Designing a minibinder against hydrogenase maturation factor HypA

The target is hydrogenase maturation factor HypA from Planctomycetaceae.

Target sequence: MHEYSVVRSLLRQVQEIARSNGGGAIEMIRLAVGEFSGVECTLVELAFRDLAPEKIGRQAKLEIQKIPLEAKCENCQQKIIITNYQFCCPRCNSQQVRITAGDELTIIDIELREVGVNA

Starting binder sequence: GEEELFGITPETLDALLNALPPPPVTVRRSPGRRTLEVEYPMPGALRALVDDPEASPEMKEKYAKQRAYIRSPAGADLRRRLLRRLRRAQ

Structure prediction before any mutation:
Amino acid sequence: MHEYSVVRSLLRQVQEIARSNGGGAIEMIRLAVGEFSGVECTLVELAFRDLAPEKIGRQAKLEIQKIPLEAKCENCQQKIIITNYQFCCPRCNSQQVRITAGDELTIIDIELREVGVNA
Amino acid sequence: GEEELFGITPETLDALLNALPPPPVTVRRSPGRRTLEVEYPMPGALRALVDDPEASPEMKEKYAKQRAYIRSPAGADLRRRLLRRLRRAQ
């Protein structure tokens, strides 16, 4: 399943970002999931539940923001929301609609708890 | 060219995801906590171009609609963006 592969990569990237920026316990990952990102939010949550405890710890939580699929009509310049993958401008019926948002999977931010121990 | 997009294997997608460059990071600090603001896009739409034999019938239909858009004239901007992502990772 795409979602398990995606979440394995997500966890690896998050660990690398945290390590490169001073380390600490990962408490929260905020993720934007586009409608056209090729993954399903419920399956991403399932894969995170299964994979995260071993990789980054049981304390880590995932927060998903769903991003609608947005486009701009090249014929009439109308900003539109694509629903049900119907790539058509509702104003002028053109199919020349350029996707402007909702096509990516984005790590928004990572919250770390400081590990305040003297070694 | 663009034929490279339509021959992507699961292995190529995995390699691309694992080769993503480290993002620039803005650090916000508070007592006992740091927030790393990254806004790091991972290549999402490329996933629809890779066969997923475990996908449900509903998901396979969704992927087919996504692929149809990506192949269409209207998808030209998206194809260019996806190609840049693919080539940057190689």
């Amino acid at each position: 399943m795409h979602e398990y592969s995606v979440v394995r990569s997500l966890l690896r990237q998050v660990q690398e970002i945290a390590r490169s920026n001073g380390g600490g316990a990962i408490e929260m990952i905020r993720l934007a999931v586009g409608e056209f990102s090729g993954v399903e939010c419920t399956l991403v949550e399932l894969a995170f539940r299964d994979l995260a405890p071993e990789k980054i710890g049981r304390q880590a939580k995932l927060e998903i923001q769903k991003i609608p699929l947005e486009a701009k009509c090249e014929n009439c310049q109308q900003k539109i929301i694509i629903t049900n993958y119907q790539f058509c401008c509702p104003r002028c019926n053109s199919q020349q609609v350029r996707i402007t948002a909702g096509d990516e999977l984005t790590i928004i931010d990572i919250e770390l708890r400081e590990v305040g121990v003297n070694a | 060219g663009e034929e490279e997009l339509f021959g992507i294997t699961p292995e190529t997608l995995d390699a691309l995801l694992n080769a993503l460059p480290p993002p620039p990071v803005t650090v916000r600090r508070s007592p006992g906590r740091r927030t790393l603001e990254v806004e790091y896009p991972m290549p999402g739409a490329l996933r629809a171009l890779v066969d997923d034999p475990e996908a449900s019938p509903e998901m396979k239909e969704k992927y087919a609609k996504q692929r149809a858009y990506i192949r269409s004239p209207a998808g030209a901007d998206l194809r260019r963006r996806l190609l840049r992502r693919l080539r940057r990772a190689q």

All structures and binding outcomes here are computed predictions, and none comes from an experiment.

The first mutant has methionine in place of the binder's Ala74, and is predicted to bind about as well as the starting design, which remains the baseline. The longer side chain reaches from its loop to the target's Glu74, Gln96, Val97 and Arg98, but the added contact brings no evident benefit.

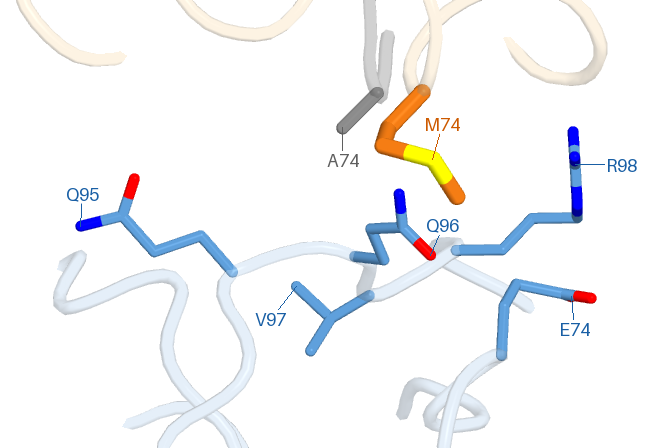
Methionine in place of Ala74 near target Glu74 and Gln95 to Arg98, with the old side chain gray, the new one orange and the target blue. Here and below, any dashes link polar atoms that lie close in one sampled model; the text follows the consensus of the predictions, so the two can differ.

Tryptophan in place of Tyr69 causes a large predicted loss. In the binder's fourth helix, tyrosine lies against target Phe36, Phe87 and Ile99 and hydrogen bonds to the backbone of Val97 and Ile99. Tryptophan holds no lasting contact, probably because it is too bulky for this site and lacks the hydroxyl.

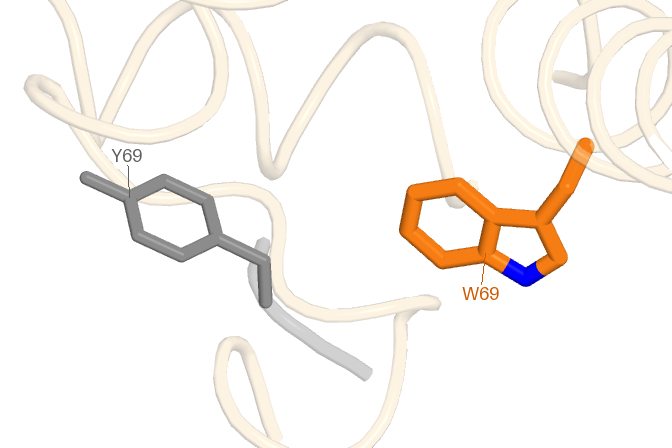
Tryptophan in place of Tyr69, with the old binder superimposed on the new pose.

Proline in place of Asp51 is predicted to be helpful, and this mutant becomes the baseline. Either residue only grazes target His2, but the neighboring binder residue Asp52 now meets target Met1, and binder Arg47 bonds to the backbone of target Ser37. Proline restricts backbone motion, so it may steady this loop.

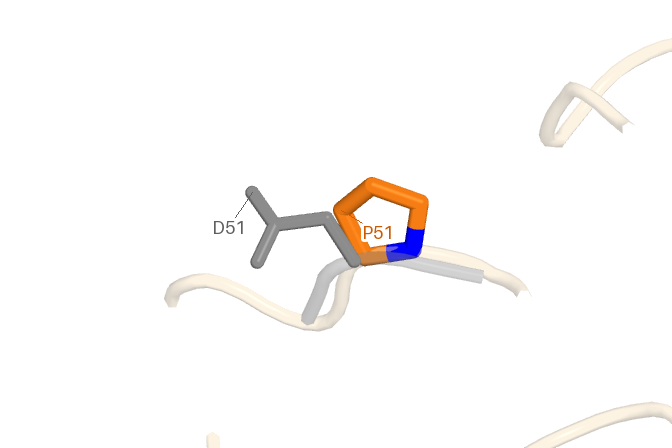
Proline in place of the binder's Asp51.

The next mutant combines leucine in place of Val25, glutamate in place of Leu36 and glutamine in place of Arg81. Computed binding drops sharply. The binder shifts, and Leu25 finds target Ile17, Ile107 and Ile110. However, its second strand loses Leu36's contacts with target Ile17, Asn21 and Leu112 and the backbone pairing with Ile110, while Arg81's salt bridge to target Asp103 disappears. Either loss could be costly.

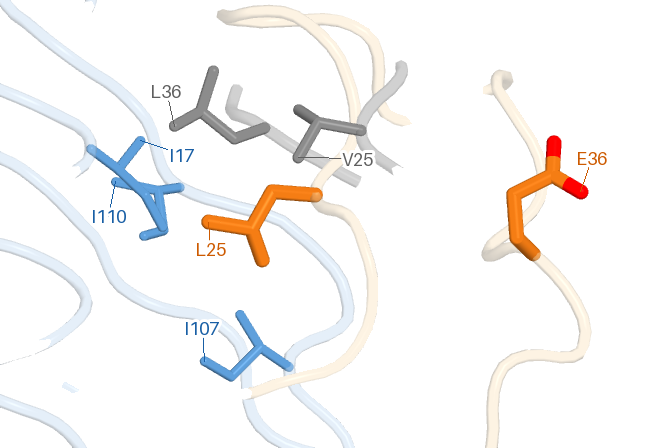
Glutamate in place of Leu36 and leucine in place of Val25 near target Ile17, Ile107 and Ile110, with the old binder superimposed on the new pose.

Methionine in place of Gln66 is predicted to be harmless but no improvement, so the baseline stands. This fourth-helix position gives up a hydrogen bond to target Tyr85, stays against that ring and Phe36, and adds Gly38. Nonpolar contact apparently makes up for the bond.

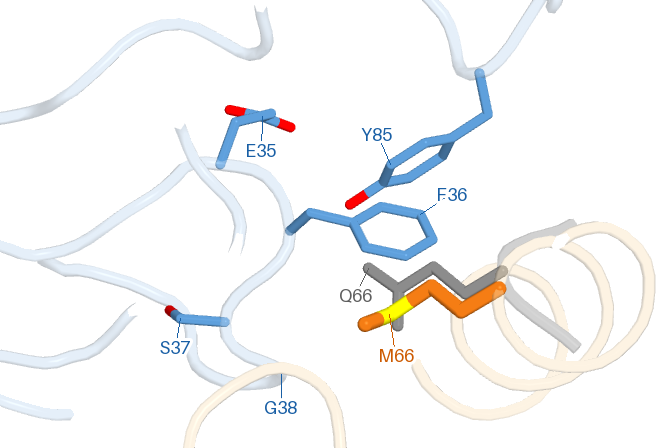
Methionine in place of Gln66, beside target Phe36, Gly38 and Tyr85.

With isoleucine in place of Arg47, computed binding goes up, and the mutation joins Pro51 in the baseline. This third-helix residue keeps its contacts with target His2 and Gly38, gives up Val6 and the bond to Ser37, and gains Val39. Binder Leu13 also settles against target His2. A compact hydrophobic side chain seems to suit this spot better than a long, charged one.

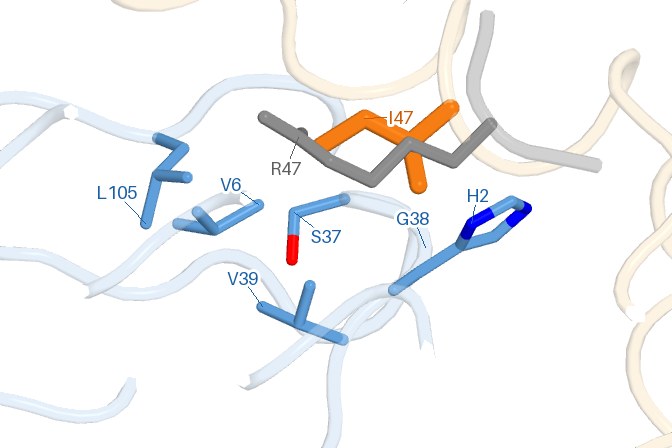
Isoleucine in place of Arg47, among target His2, Val6, Ser37, Gly38 and Val39.

Tyrosine in place of Leu17 leaves predicted binding about level and is not kept. From the binder's second helix, the ring still touches target Val6 and Ser9, though no longer Ser5. There appears to be room here for a larger residue, but no reward.

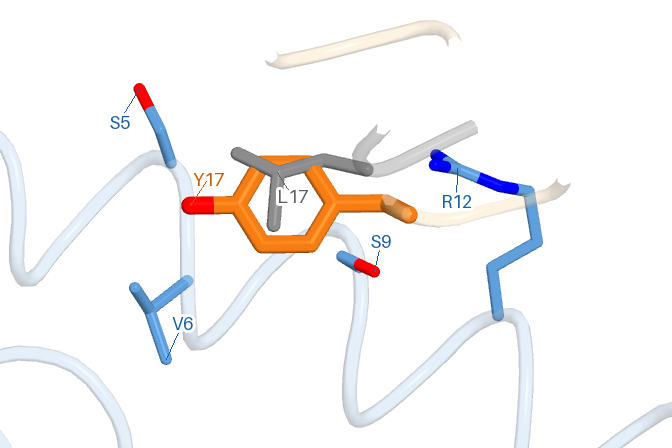
Tyrosine in place of Leu17, near target Ser5, Val6, Ser9 and Arg12.

Glutamine in place of Leu78 is predicted to be very harmful. Leucine, in the fifth helix, rests against target Phe36 and Asp103. Glutamine meets Thr100 instead, and the binder moves into a different pose. New salt bridges elsewhere do not compensate, which suggests that nonpolar cover for Phe36 helps hold the binder in position.

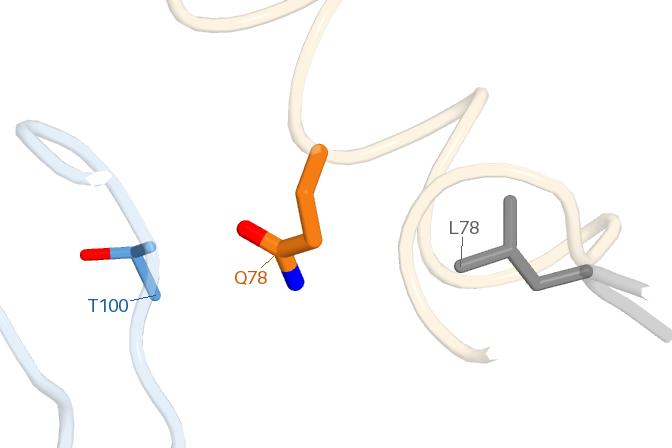
Glutamine in place of Leu78 near target Thr100, with the old binder superimposed on the new pose.

Aspartate in place of Glu54, methionine in place of Gln66 and glycine in place of Ala74 together give a predicted gain, and all three enter the baseline. Asp54 largely lets go of target Met1, Met66 lies across target Phe36, Gly38 and Tyr85, and Gly74 makes as little contact as alanine did. Since Met66 alone was neutral on an earlier baseline, the source of the gain is unclear.

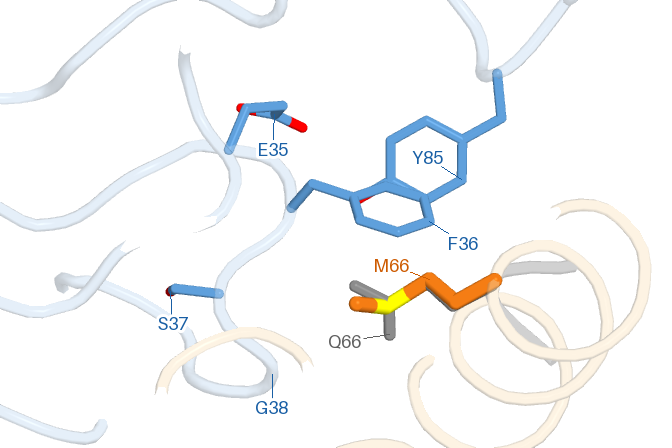
Methionine in place of Gln66, with target Phe36, Gly38 and Tyr85.

A mutant with tyrosine in place of Leu36, threonine in place of Pro51 and lysine in place of Tyr69 is predicted to bind far worse. Tyr36 preserves leucine's contacts and adds a hydrogen bond to the backbone of target Asn21. Thr51 removes the proline, and Lys69 abandons the target's Phe36, Phe87 and Ile99 for Tyr85. The tryptophan result makes position 69 a likely culprit, though it is not isolated here.

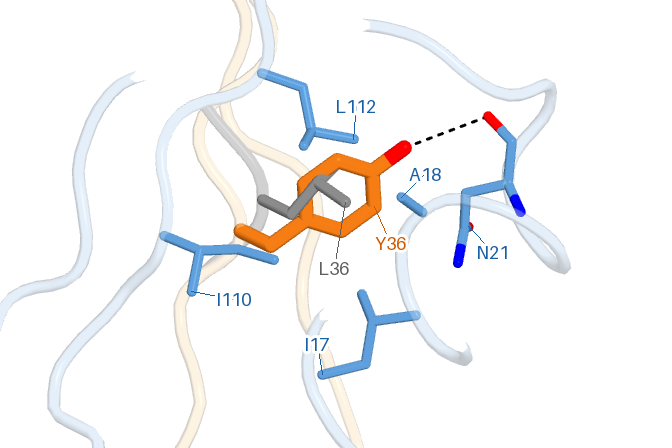
Tyrosine in place of Leu36, among target Ile17, Asn21, Ile110 and Leu112.

Asparagine in place of Met42, methionine in place of Asp52 and threonine in place of Met66 produce a large predicted loss. Asn42 keeps its backbone pairing with target Leu105 and bonds to Gln13, but leaves Ser9, Leu10 and Ile107. Met52 loses the hydrogen bond to the backbone of target His2, and Thr66 reaches only target Phe36. The shorter residues at 42 and 66 may leave too much nonpolar surface uncovered.

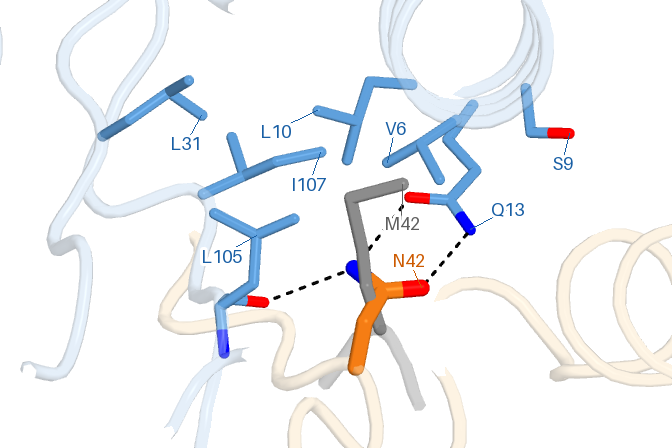
Asparagine in place of Met42, near target Ser9, Leu10, Gln13, Leu105 and Ile107.

Phenylalanine in place of Val38 makes little predicted difference and is set aside. The ring adds target Ile107 and Asp109 to valine's contacts with Ile17 and Ile110. Next door, binder Glu39 loses its backbone bonds to target Ile107 and Ile108, so the extra contact may be offset by poorer strand pairing.

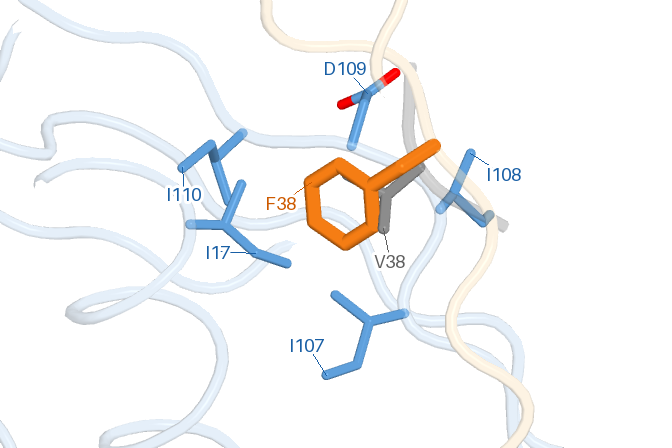
Phenylalanine in place of Val38, beside target Ile17 and Ile107 to Ile110.

With glutamine in place of Leu17, serine in place of Glu37 and aspartate in place of Glu39, computed binding hardly moves, and the baseline is unchanged. Gln17 trades target Ser5, Val6 and Ser9 for Gln13. Position 37 remains at the fringe of the interface, and Asp39 preserves the backbone pairing with target Ile107 and Ile108. None of the three original side chains seems essential.

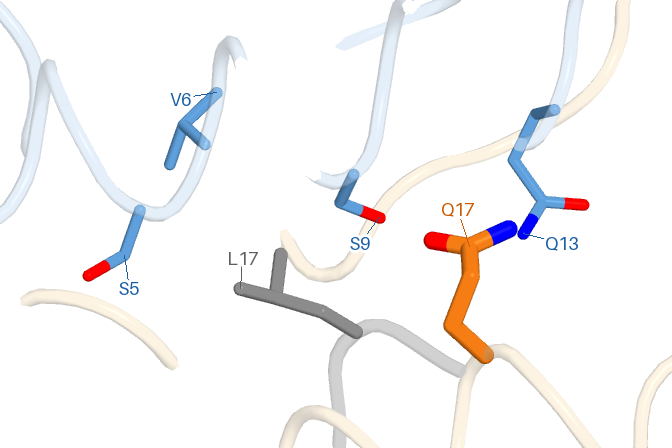
Glutamine in place of Leu17, near target Ser5, Val6, Ser9 and Gln13.

Glutamate in place of Ala45, leucine in place of Asp52 and glutamine in place of Tyr63 are together predicted to be strongly harmful. Ala45 touches target Phe36 and forms a backbone bond with Asp103, whereas glutamate loses both and brings a negative charge up to Asp103 and Glu104. Leu52 drops the bond to target His2, and Gln63 loses tyrosine's bond to the Gly38 backbone. Repulsion and lost hydrogen bonds may both contribute.

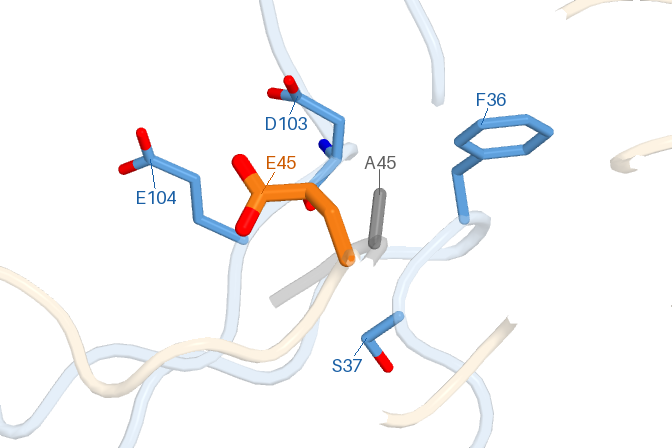
Glutamate in place of Ala45, near target Phe36, Asp103 and Glu104.

Glutamine in place of Glu39 is neutral for predicted binding and is not adopted. Its contacts with target Ile107 and Ile108 are unchanged. As with aspartate, this third-strand position appears to work mainly through its backbone.

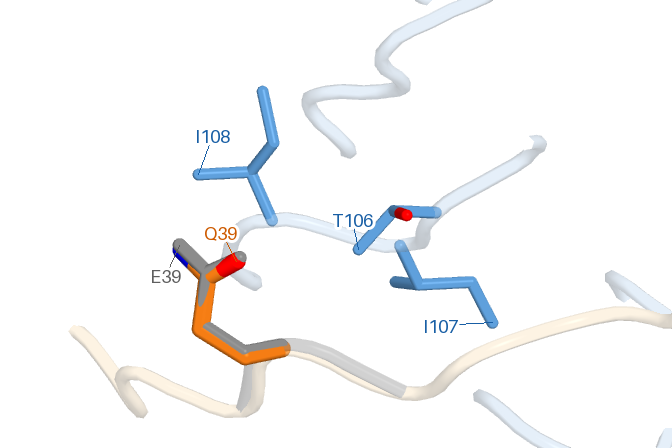
Glutamine in place of Glu39, alongside target Thr106, Ile107 and Ile108.

Computed binding falls steeply with asparagine in place of Leu13. The second-helix leucine leans on target His2 and Ser5, while asparagine finds no stable partner, and binder Ile47 slips off target Gly38 and Val39. Leucine may support the surrounding binder structure as well, since its target contacts also vanish in some neutral mutants.

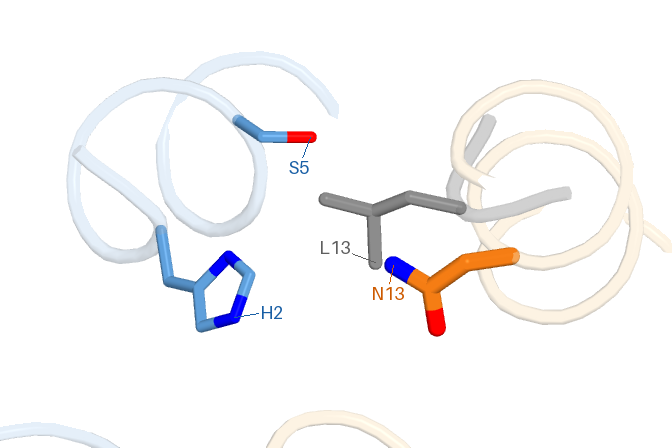
Asparagine in place of Leu13, near target His2 and Ser5.

Isoleucine in place of Arg33 is predicted to bind worse. This second-strand residue still touches target Glu111 but can no longer form a salt bridge with it, so the positive charge is probably what matters.

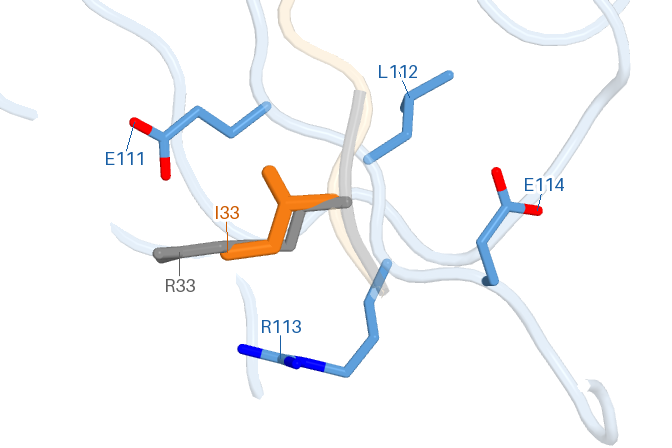
Isoleucine in place of Arg33, beside target Glu111 to Glu114.

Aspartate in place of Tyr40, alanine in place of Met42 and aspartate in place of Met59 bring a predicted loss. Asp40 loses tyrosine's hold on target Gln13 and Ile107, Ala42 is too short to reach target Leu10 and Ile107, and Asp59 sets a like charge beside target Glu40. Each is a plausible cause.

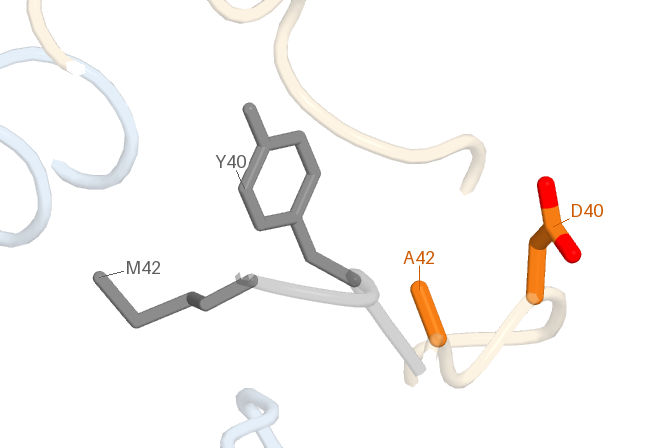
Alanine in place of Met42 and aspartate in place of Tyr40, with the old binder superimposed on the new pose.

Aspartate in place of Pro51 restores the starting residue and is predicted to be harmful. Again neither side chain does more than brush target His2, but binder Leu13 loses target His2 and Ser5. The reversal supports the idea that proline helps indirectly, by shaping the loop.

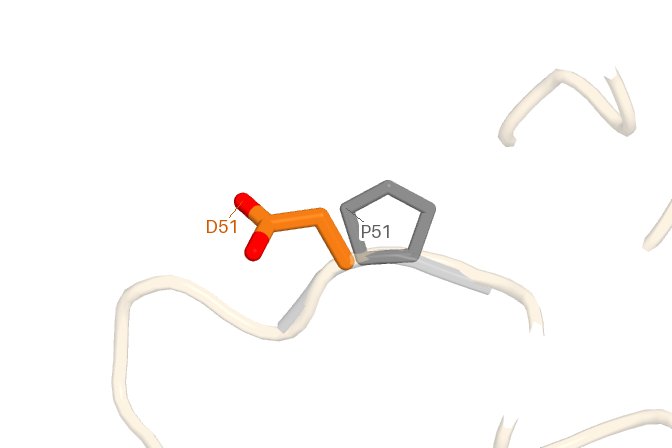
Aspartate in place of the binder's Pro51.

The best design is therefore the baseline carrying Ile47, Pro51, Asp54, Met66 and Gly74. It is predicted to bind far better than the starting design, with a confidently modelled interface.

Final binder sequence: GEEELFGITPETLDALLNALPPPPVTVRRSPGRRTLEVEYPMPGALIALVPDPDASPEMKEKYAKMRAYIRSPGGADLRRRLLRRLRRAQ

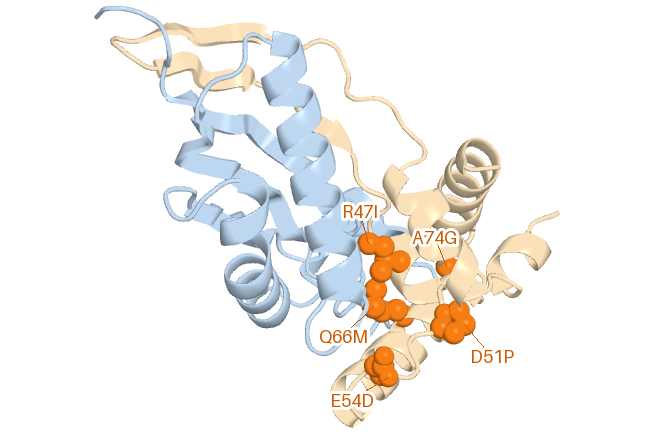
The final complex, with the target pale blue, the binder pale orange and the side chains that differ from the start as orange spheres.

Against HypA, the predictions favor a binder that pairs its backbone with the target's strand between Leu105 and Leu112 and covers the nonpolar surfaces nearby. Single mutations make the clearest case for tyrosine at binder position 69, leucine at 78 against target Phe36, leucine at 13 and isoleucine at 47 near target His2, arginine at 33 opposite target Glu111, and proline in the loop at 51. Combined mutations suggest, less firmly, keeping hydrophobic side chains at binder positions 36, 40 and 42, a small residue at 45, and the polar contacts of Asp52, Tyr63 and Arg81. Positions 17, 37, 38, 39 and 74 tolerate the changes tried, and 66 accepts glutamine or methionine.

The predictions disfavor tryptophan at 69, polar replacements for Leu13 or Leu78, and loss of the charge at 33. Acidic side chains next to the target's Glu40, Asp103 and Glu104 are probably also best avoided. Extra bulk is not enough by itself, as the larger residues at 38 and 74 touch more of the target with no predicted gain.